The target was a DUF1617 domain-containing protein from Lysinibacillus. Its binding site was mostly helical, with a loop contributing as well, and the starting design was a 74-residue minibinder.

Target sequence: MKIKNKDILNTHKILYDLKLKGKASRLRSRFNRLLQQHYNNVIQPEEFELRKQYATKDEQGEIIYDEKGNFKASVDYVNEIDMLMEEYFHIDLNEANKEMLLTITHLFLDEELITVSGELAETYDLVCSQFEHVYNFYELNNEKIN

Starting binder: MKKSITPEELEELKEATGMDFKPGTIIEEDLRVAYELMIAARNKDKEKWEELKERAKGSFFLKFIVSVFEEDAQ

In the starting model, the binder's fourth helix laid Phe60 and Phe64 against the target's helices, while its third helix met the target loop around Lys68 and Gly69. All structures and effects on binding described here were computed, not measured. Each trial modified the best design so far, called the incumbent.

## Trial 1: K22L

K22L, in the loop after the binder's first helix, was predicted to stabilize the complex. The lysine had only grazed target Asn40, whereas the leucine packed against target Tyr39. An aromatic ring is a natural partner for a nonpolar side chain, which may have outweighed binder Ile27 losing its contacts with target Phe48 and Arg51. This design became the incumbent.

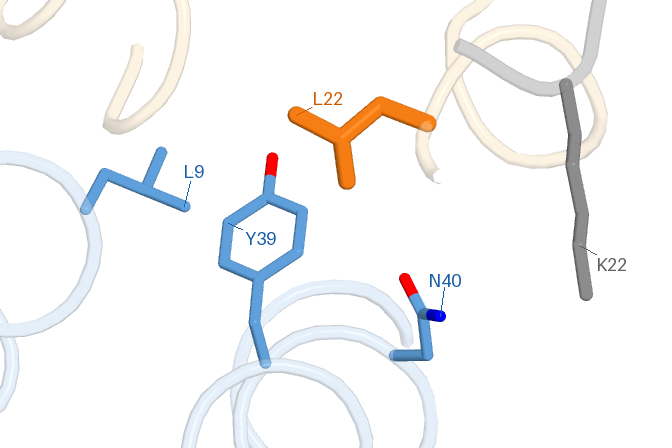
K22L near target Leu9, Tyr39 and Asn40, with the old binder laid onto the new pose, the old side chain gray, the new one orange and target residues blue. In every panel, a dashed line is a polar contact in that particular model; the text counts only contacts that most of the models share.

## Trial 2: M19F

Predicted affinity was lower with M19F, in the same loop. In the incumbent, Met19 rested against target Leu9, and phenylalanine extended that contact to His12, Gln36 and Tyr39. The added packing did not explain the decline, a reminder that touching more of the target need not help. Methionine stayed.

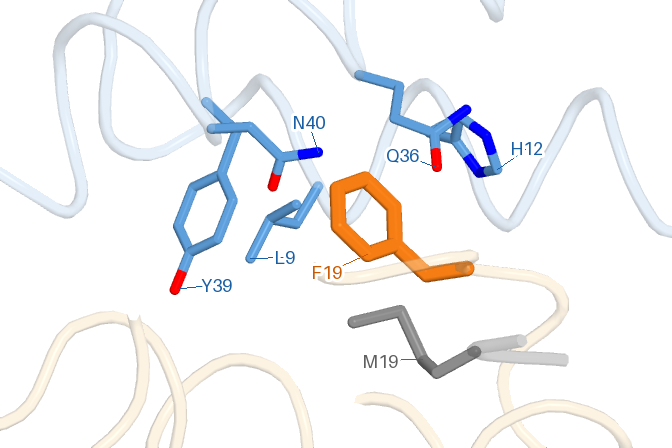
M19F beside target Leu9, His12, Gln36 and Tyr39.

## Trial 3: F21N

The loop replacement F21N left predicted affinity about the same. The ring's packing against target His12 and Gln36 gave way to a backbone hydrogen bond with Gln36, suggesting that an aromatic side chain was dispensable here. The incumbent was retained.

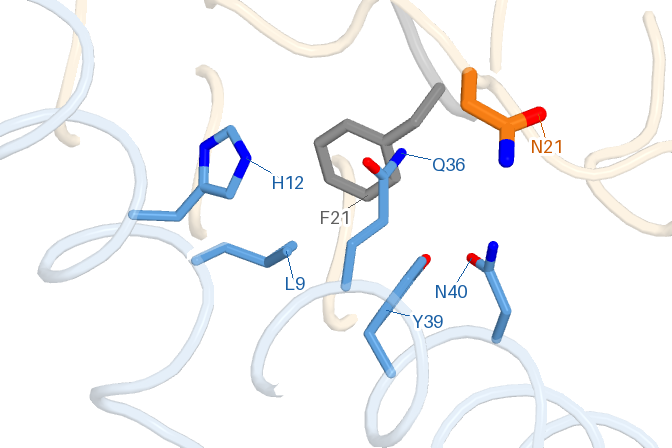
F21N with target His12, Gln36 and their neighbors.

## Trial 4: F64R

F64R, in the fourth helix, was computed to be strongly unfavorable and was dropped. Phe64 had lain against target Leu9, Asn10 and Lys13, but the arginine variant could not be placed with confidence. Trading a nonpolar ring for a positive charge beside a leucine and a lysine was a plausible cause.

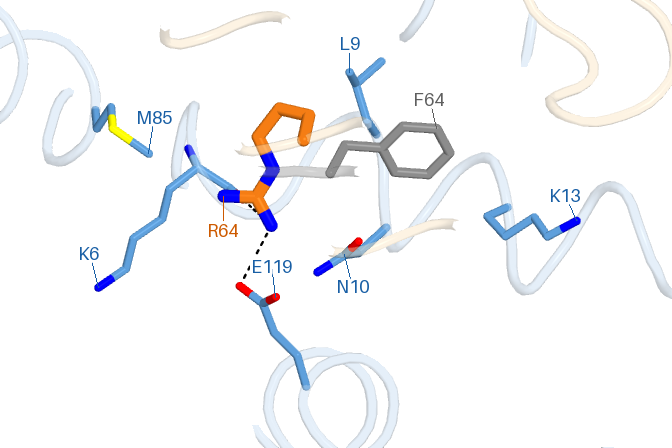
F64R among target Lys6, Leu9, Asn10 and Lys13.

## Trial 5: G18M/S67N

The predicted effect of G18M/S67N was strongly negative, so neither replacement was kept. The binder's loop residue Gly18 had skimmed target His12, Lys13 and Tyr16, while its Ser67, in the fourth helix, met target Glu119. No reliable arrangement emerged for the variant. The loop may have needed glycine's small size or flexibility, but the two effects could not be separated.

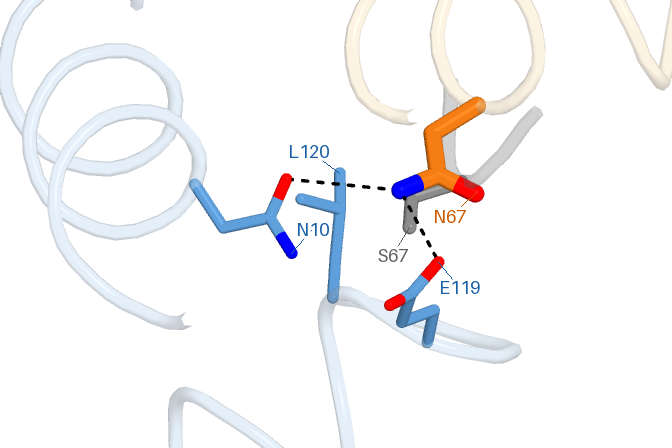
S67N near target Asn10, Glu119 and Leu120.

## Trial 6: S67L

S67L was predicted to destabilize the complex. Leucine kept serine's contact with target Glu119 and reached Leu120 too. Although packing grew elsewhere as well, binder Phe60 lost touch with target Asn5, and binder Glu71 lost its hydrogen bond to target Ser117. The larger side chain may have shifted the seating of the fourth helix. The incumbent stood.

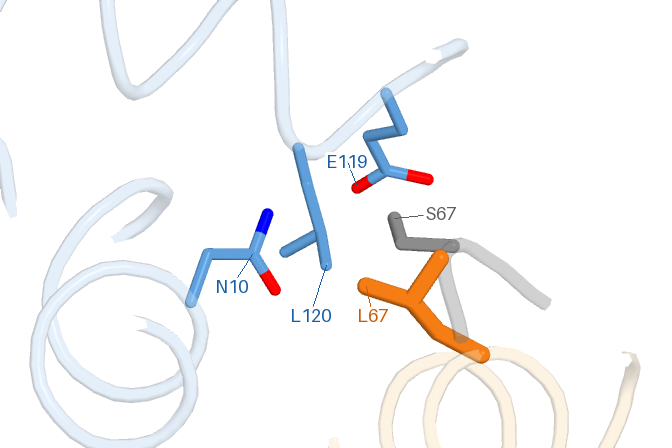
S67L alongside target Asn10, Glu119 and Leu120.

## Trial 7: F60W

With F60W, also in the fourth helix, predicted affinity was lower. Phenylalanine had nestled among target Asn5, Lys6, Ile43, Glu47, Leu84 and Met85, with a backbone hydrogen bond to Glu47. Tryptophan held on to only Lys6 and Met85. Its larger ring probably fitted this partly nonpolar pocket poorly, and Phe60 remained.

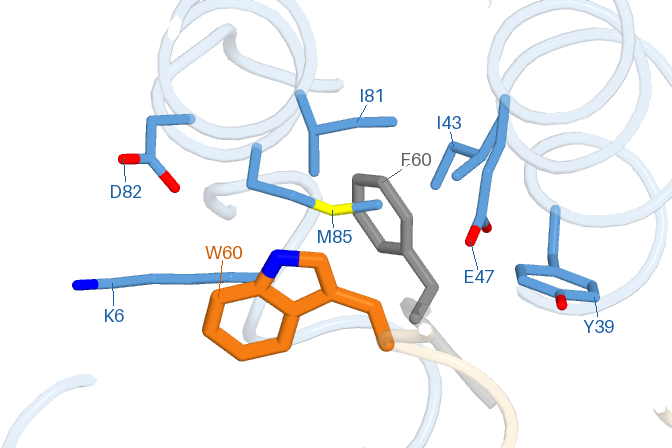
F60W amid target Lys6, Ile43, Glu47 and Met85.

## Trial 8: A16Q/G18L

A16Q/G18L was computed to be highly unfavorable and was discarded. In the binder's first helix, Gln16 made only glancing contact with target Lys13, as alanine had. In the following loop, Leu18 gained packing against target Tyr16. These contacts did not account for the loss. Both designs that replaced Gly18 fared badly, though neither changed it alone.

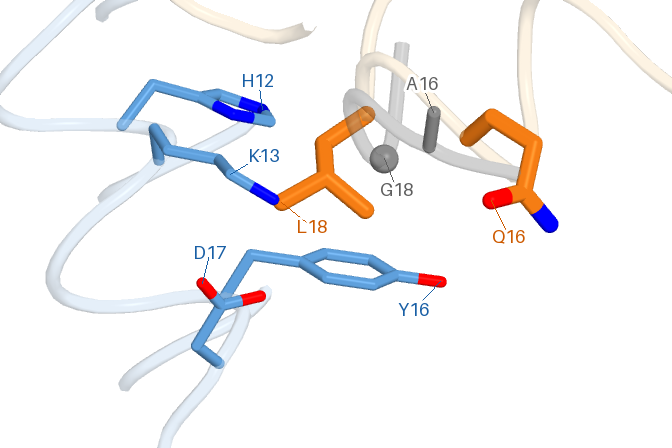
A16Q/G18L near target His12, Lys13, Tyr16 and Asp17.

## Trial 9: V33N

V33N, in the second helix, had a negative predicted effect. Both side chains merely brushed the target loop around Lys68 and Gly69. However, binder Arg55 lost its hydrogen bond to the backbone of target Gly69 and its packing against Phe71, so the cost may have been indirect. Valine was kept.

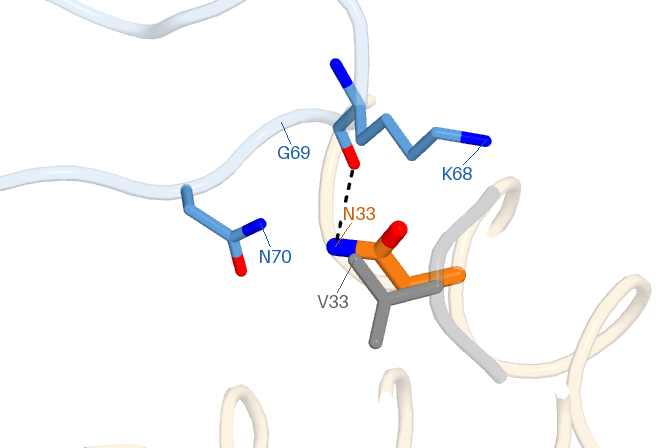
V33N beside target Lys68, Gly69 and Asn70.

## Trial 10: F64L

Predicted affinity was much lower with F64L. Leucine contacted target Lys6 and Leu9 but gave up Asn10 and Lys13. Nearby, binder Phe60 and Lys63 parted from target Leu84 and Met85, respectively, and new backbone hydrogen bonds to target His12 and Tyr16 did not appear to compensate. Being nonpolar was apparently not enough here, and the ring's size and flat shape probably mattered. Phe64 stayed.

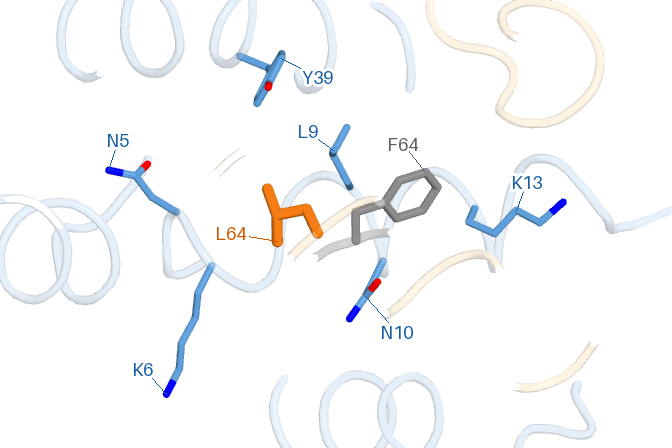
F64L with target Lys6, Leu9, Asn10 and Lys13.

## Trial 11: R55V

R55V, in the third helix, was computed to be roughly neutral. Valine packed against target Lys68, Gly69 and Asn70, giving up arginine's hydrogen bond to Gly69 and contact with Phe71. It also removed a positive charge close to target Arg51, so relief from repulsion may have offset the losses. The incumbent was unchanged.

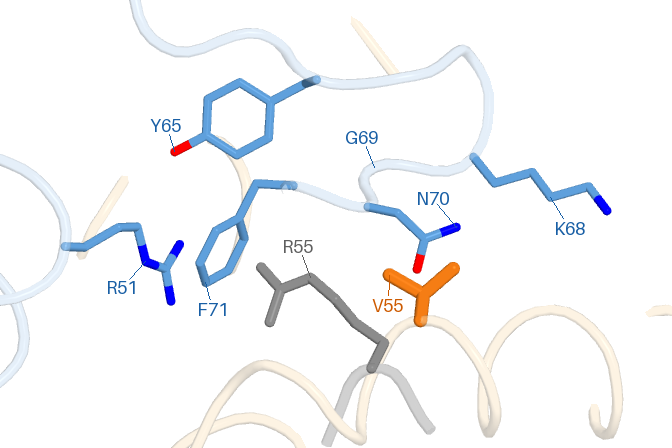
R55V near target Arg51, Lys68, Gly69, Asn70 and Phe71.

## Trial 12: M19Y/F21Y/F64M

M19Y/F21Y/F64M was predicted to destabilize the complex greatly and was set aside. The original loop residues had contacted target Leu9, His12 and Gln36, but the new model was too uncertain to show what the tyrosines did. Removing binder Phe64 was a likely contributor, given the earlier replacements there, although this trial could not isolate it.

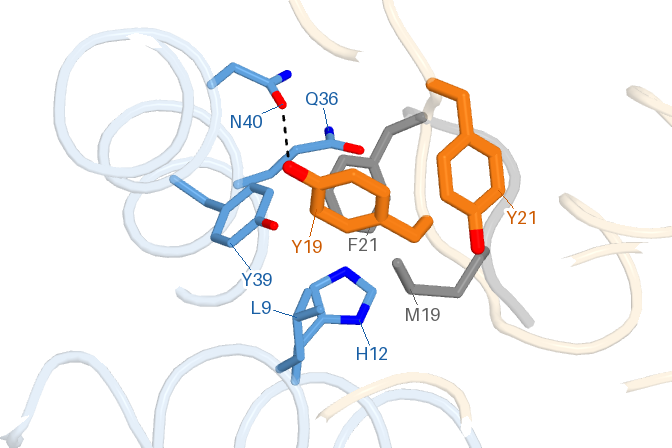
M19Y/F21Y beside target Leu9, His12, Gln36 and Tyr39.

## Trial 13: K2R/V68Y

For K2R/V68Y, the predicted effect was strongly negative, and the incumbent held. Near the binder's N-terminus, Lys2 had scarcely reached target Glu67, while binder Val68, in the fourth helix, sat against target Lys13. The variant yielded no dependable binding geometry. Crowding by tyrosine seemed a likelier cause than the conservative lysine replacement, but neither was tested alone.

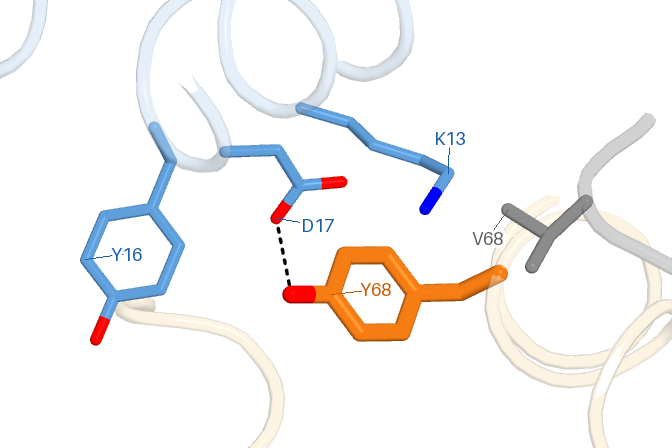
V68Y near target Lys13, Tyr16 and Asp17.

## Trial 14: G58H

Predicted affinity was higher with G58H, in the loop before the fourth helix. Histidine preserved glycine's backbone hydrogen bond to target Tyr77 and added packing against Val78, probably covering nonpolar surface that glycine could not reach. Binder Ser67 also gained a hydrogen bond to target Asn10. G58H joined K22L in the incumbent.

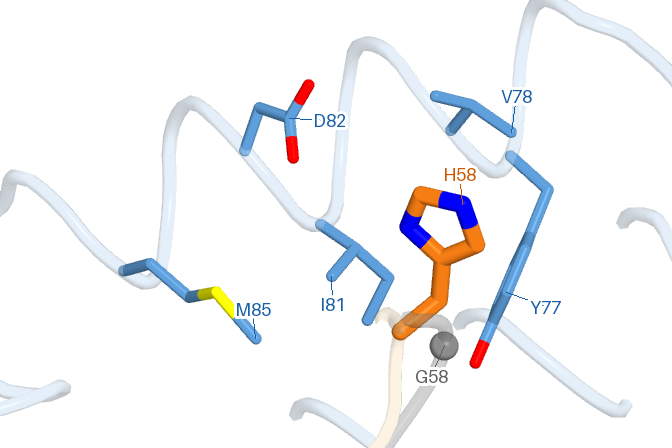
G58H alongside target Tyr77, Val78 and Ile81.

## Trial 15: M19F/D20K/F61M

M19F/D20K/F61M was computed to be favorable, and all three replacements were carried forward. Binder Phe19 again spread from target Leu9 to His12, Gln36 and Tyr39. Like the residues they replaced, binder Lys20 only grazed the target near Gln36, and binder Met61, in the fourth helix, lightly touched target Leu9 and Tyr39. Meanwhile, binder Phe21 moved from target His12 and Gln36 to Tyr39, and the recent hydrogen bond to target Asn10 disappeared.

M19F alone had been unfavorable in the predictions despite the same ring contacts. Its value may have depended on its neighbors, or the other replacements may have supplied the gain.

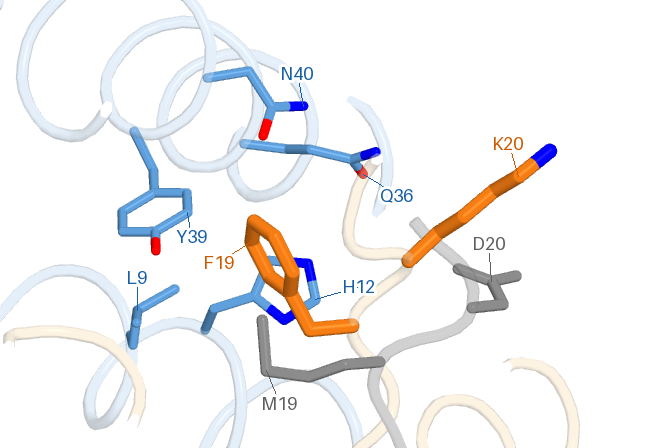
M19F/D20K with target Leu9, His12, Gln36, Tyr39 and Asn40.

## Trial 16: E29W/S67T

E29W/S67T was predicted to stabilize the complex and became the incumbent. In the binder's second helix, Glu29 had contacted target Tyr65, and tryptophan's broad ring covered Lys68 and Gly69 as well. Binder Thr67 packed against target Glu119 and Leu120, which serine by then only brushed. Threonine may have fitted where the larger leucine had been disruptive, but the gain could not be assigned to either replacement alone.

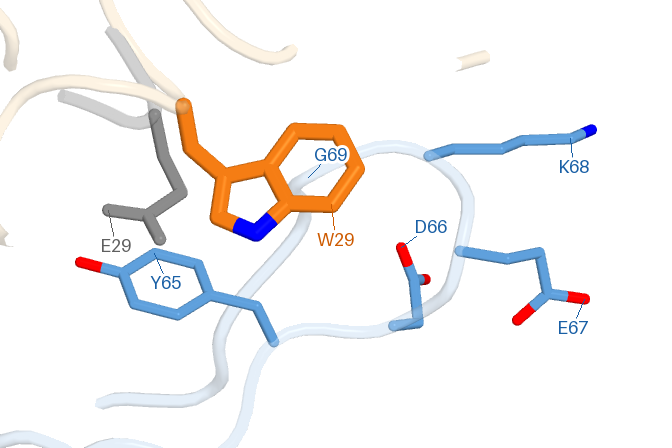
E29W beside target Tyr65, Lys68 and Gly69.

## The resulting design

The best design combined M19F/D20K/K22L/E29W/G58H/F61M/S67T. Its predicted affinity was much higher than that of the starting binder, and its interface was modelled with confidence.

Final binder: MKKSITPEELEELKEATGFKFLPGTIIEWDLRVAYELMIAARNKDKEKWEELKERAKHSFMLKFIVTVFEEDAQ

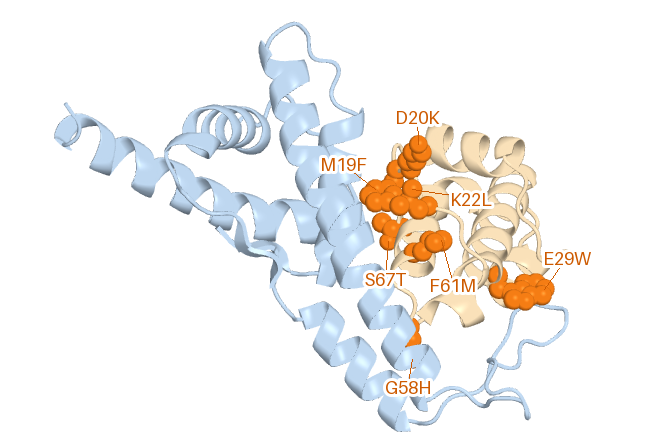
The whole final complex, with the target pale blue, the binder pale orange and side chains that differ from the start as orange spheres.

## What this target wanted

Above all, the predictions favored phenylalanines at binder positions 60 and 64. The first occupied the pocket around target Ile43, Leu84 and Met85, and the second lay across target Leu9, Asn10 and Lys13. Farther along that helix, the best design used compact side chains, Thr67 and Val68.

Around this core, the predictions favored leucine at binder position 22, near target Tyr39 and Asn40, and histidine at binder position 58, against target Val78. Aromatic rings at binder positions 19 and 29, like threonine at 67, were supported only in combinations. Salt bridges from binder Asp30 to target Arg51 and from binder Glu51 to target Lys68 were present in the final model but were never tested directly, while binder positions 21 and 55 each tolerated a very different side chain.

On the binder, the predictions argued against enlarging Phe60, removing the ring of Phe64, or placing leucine at 67 or asparagine at 33. Bulky residues at 18 and 68 also looked risky, though that evidence came from paired replacements. Overall, the predictions favored added packing at the edges of the interface that left the two central phenylalanines seated.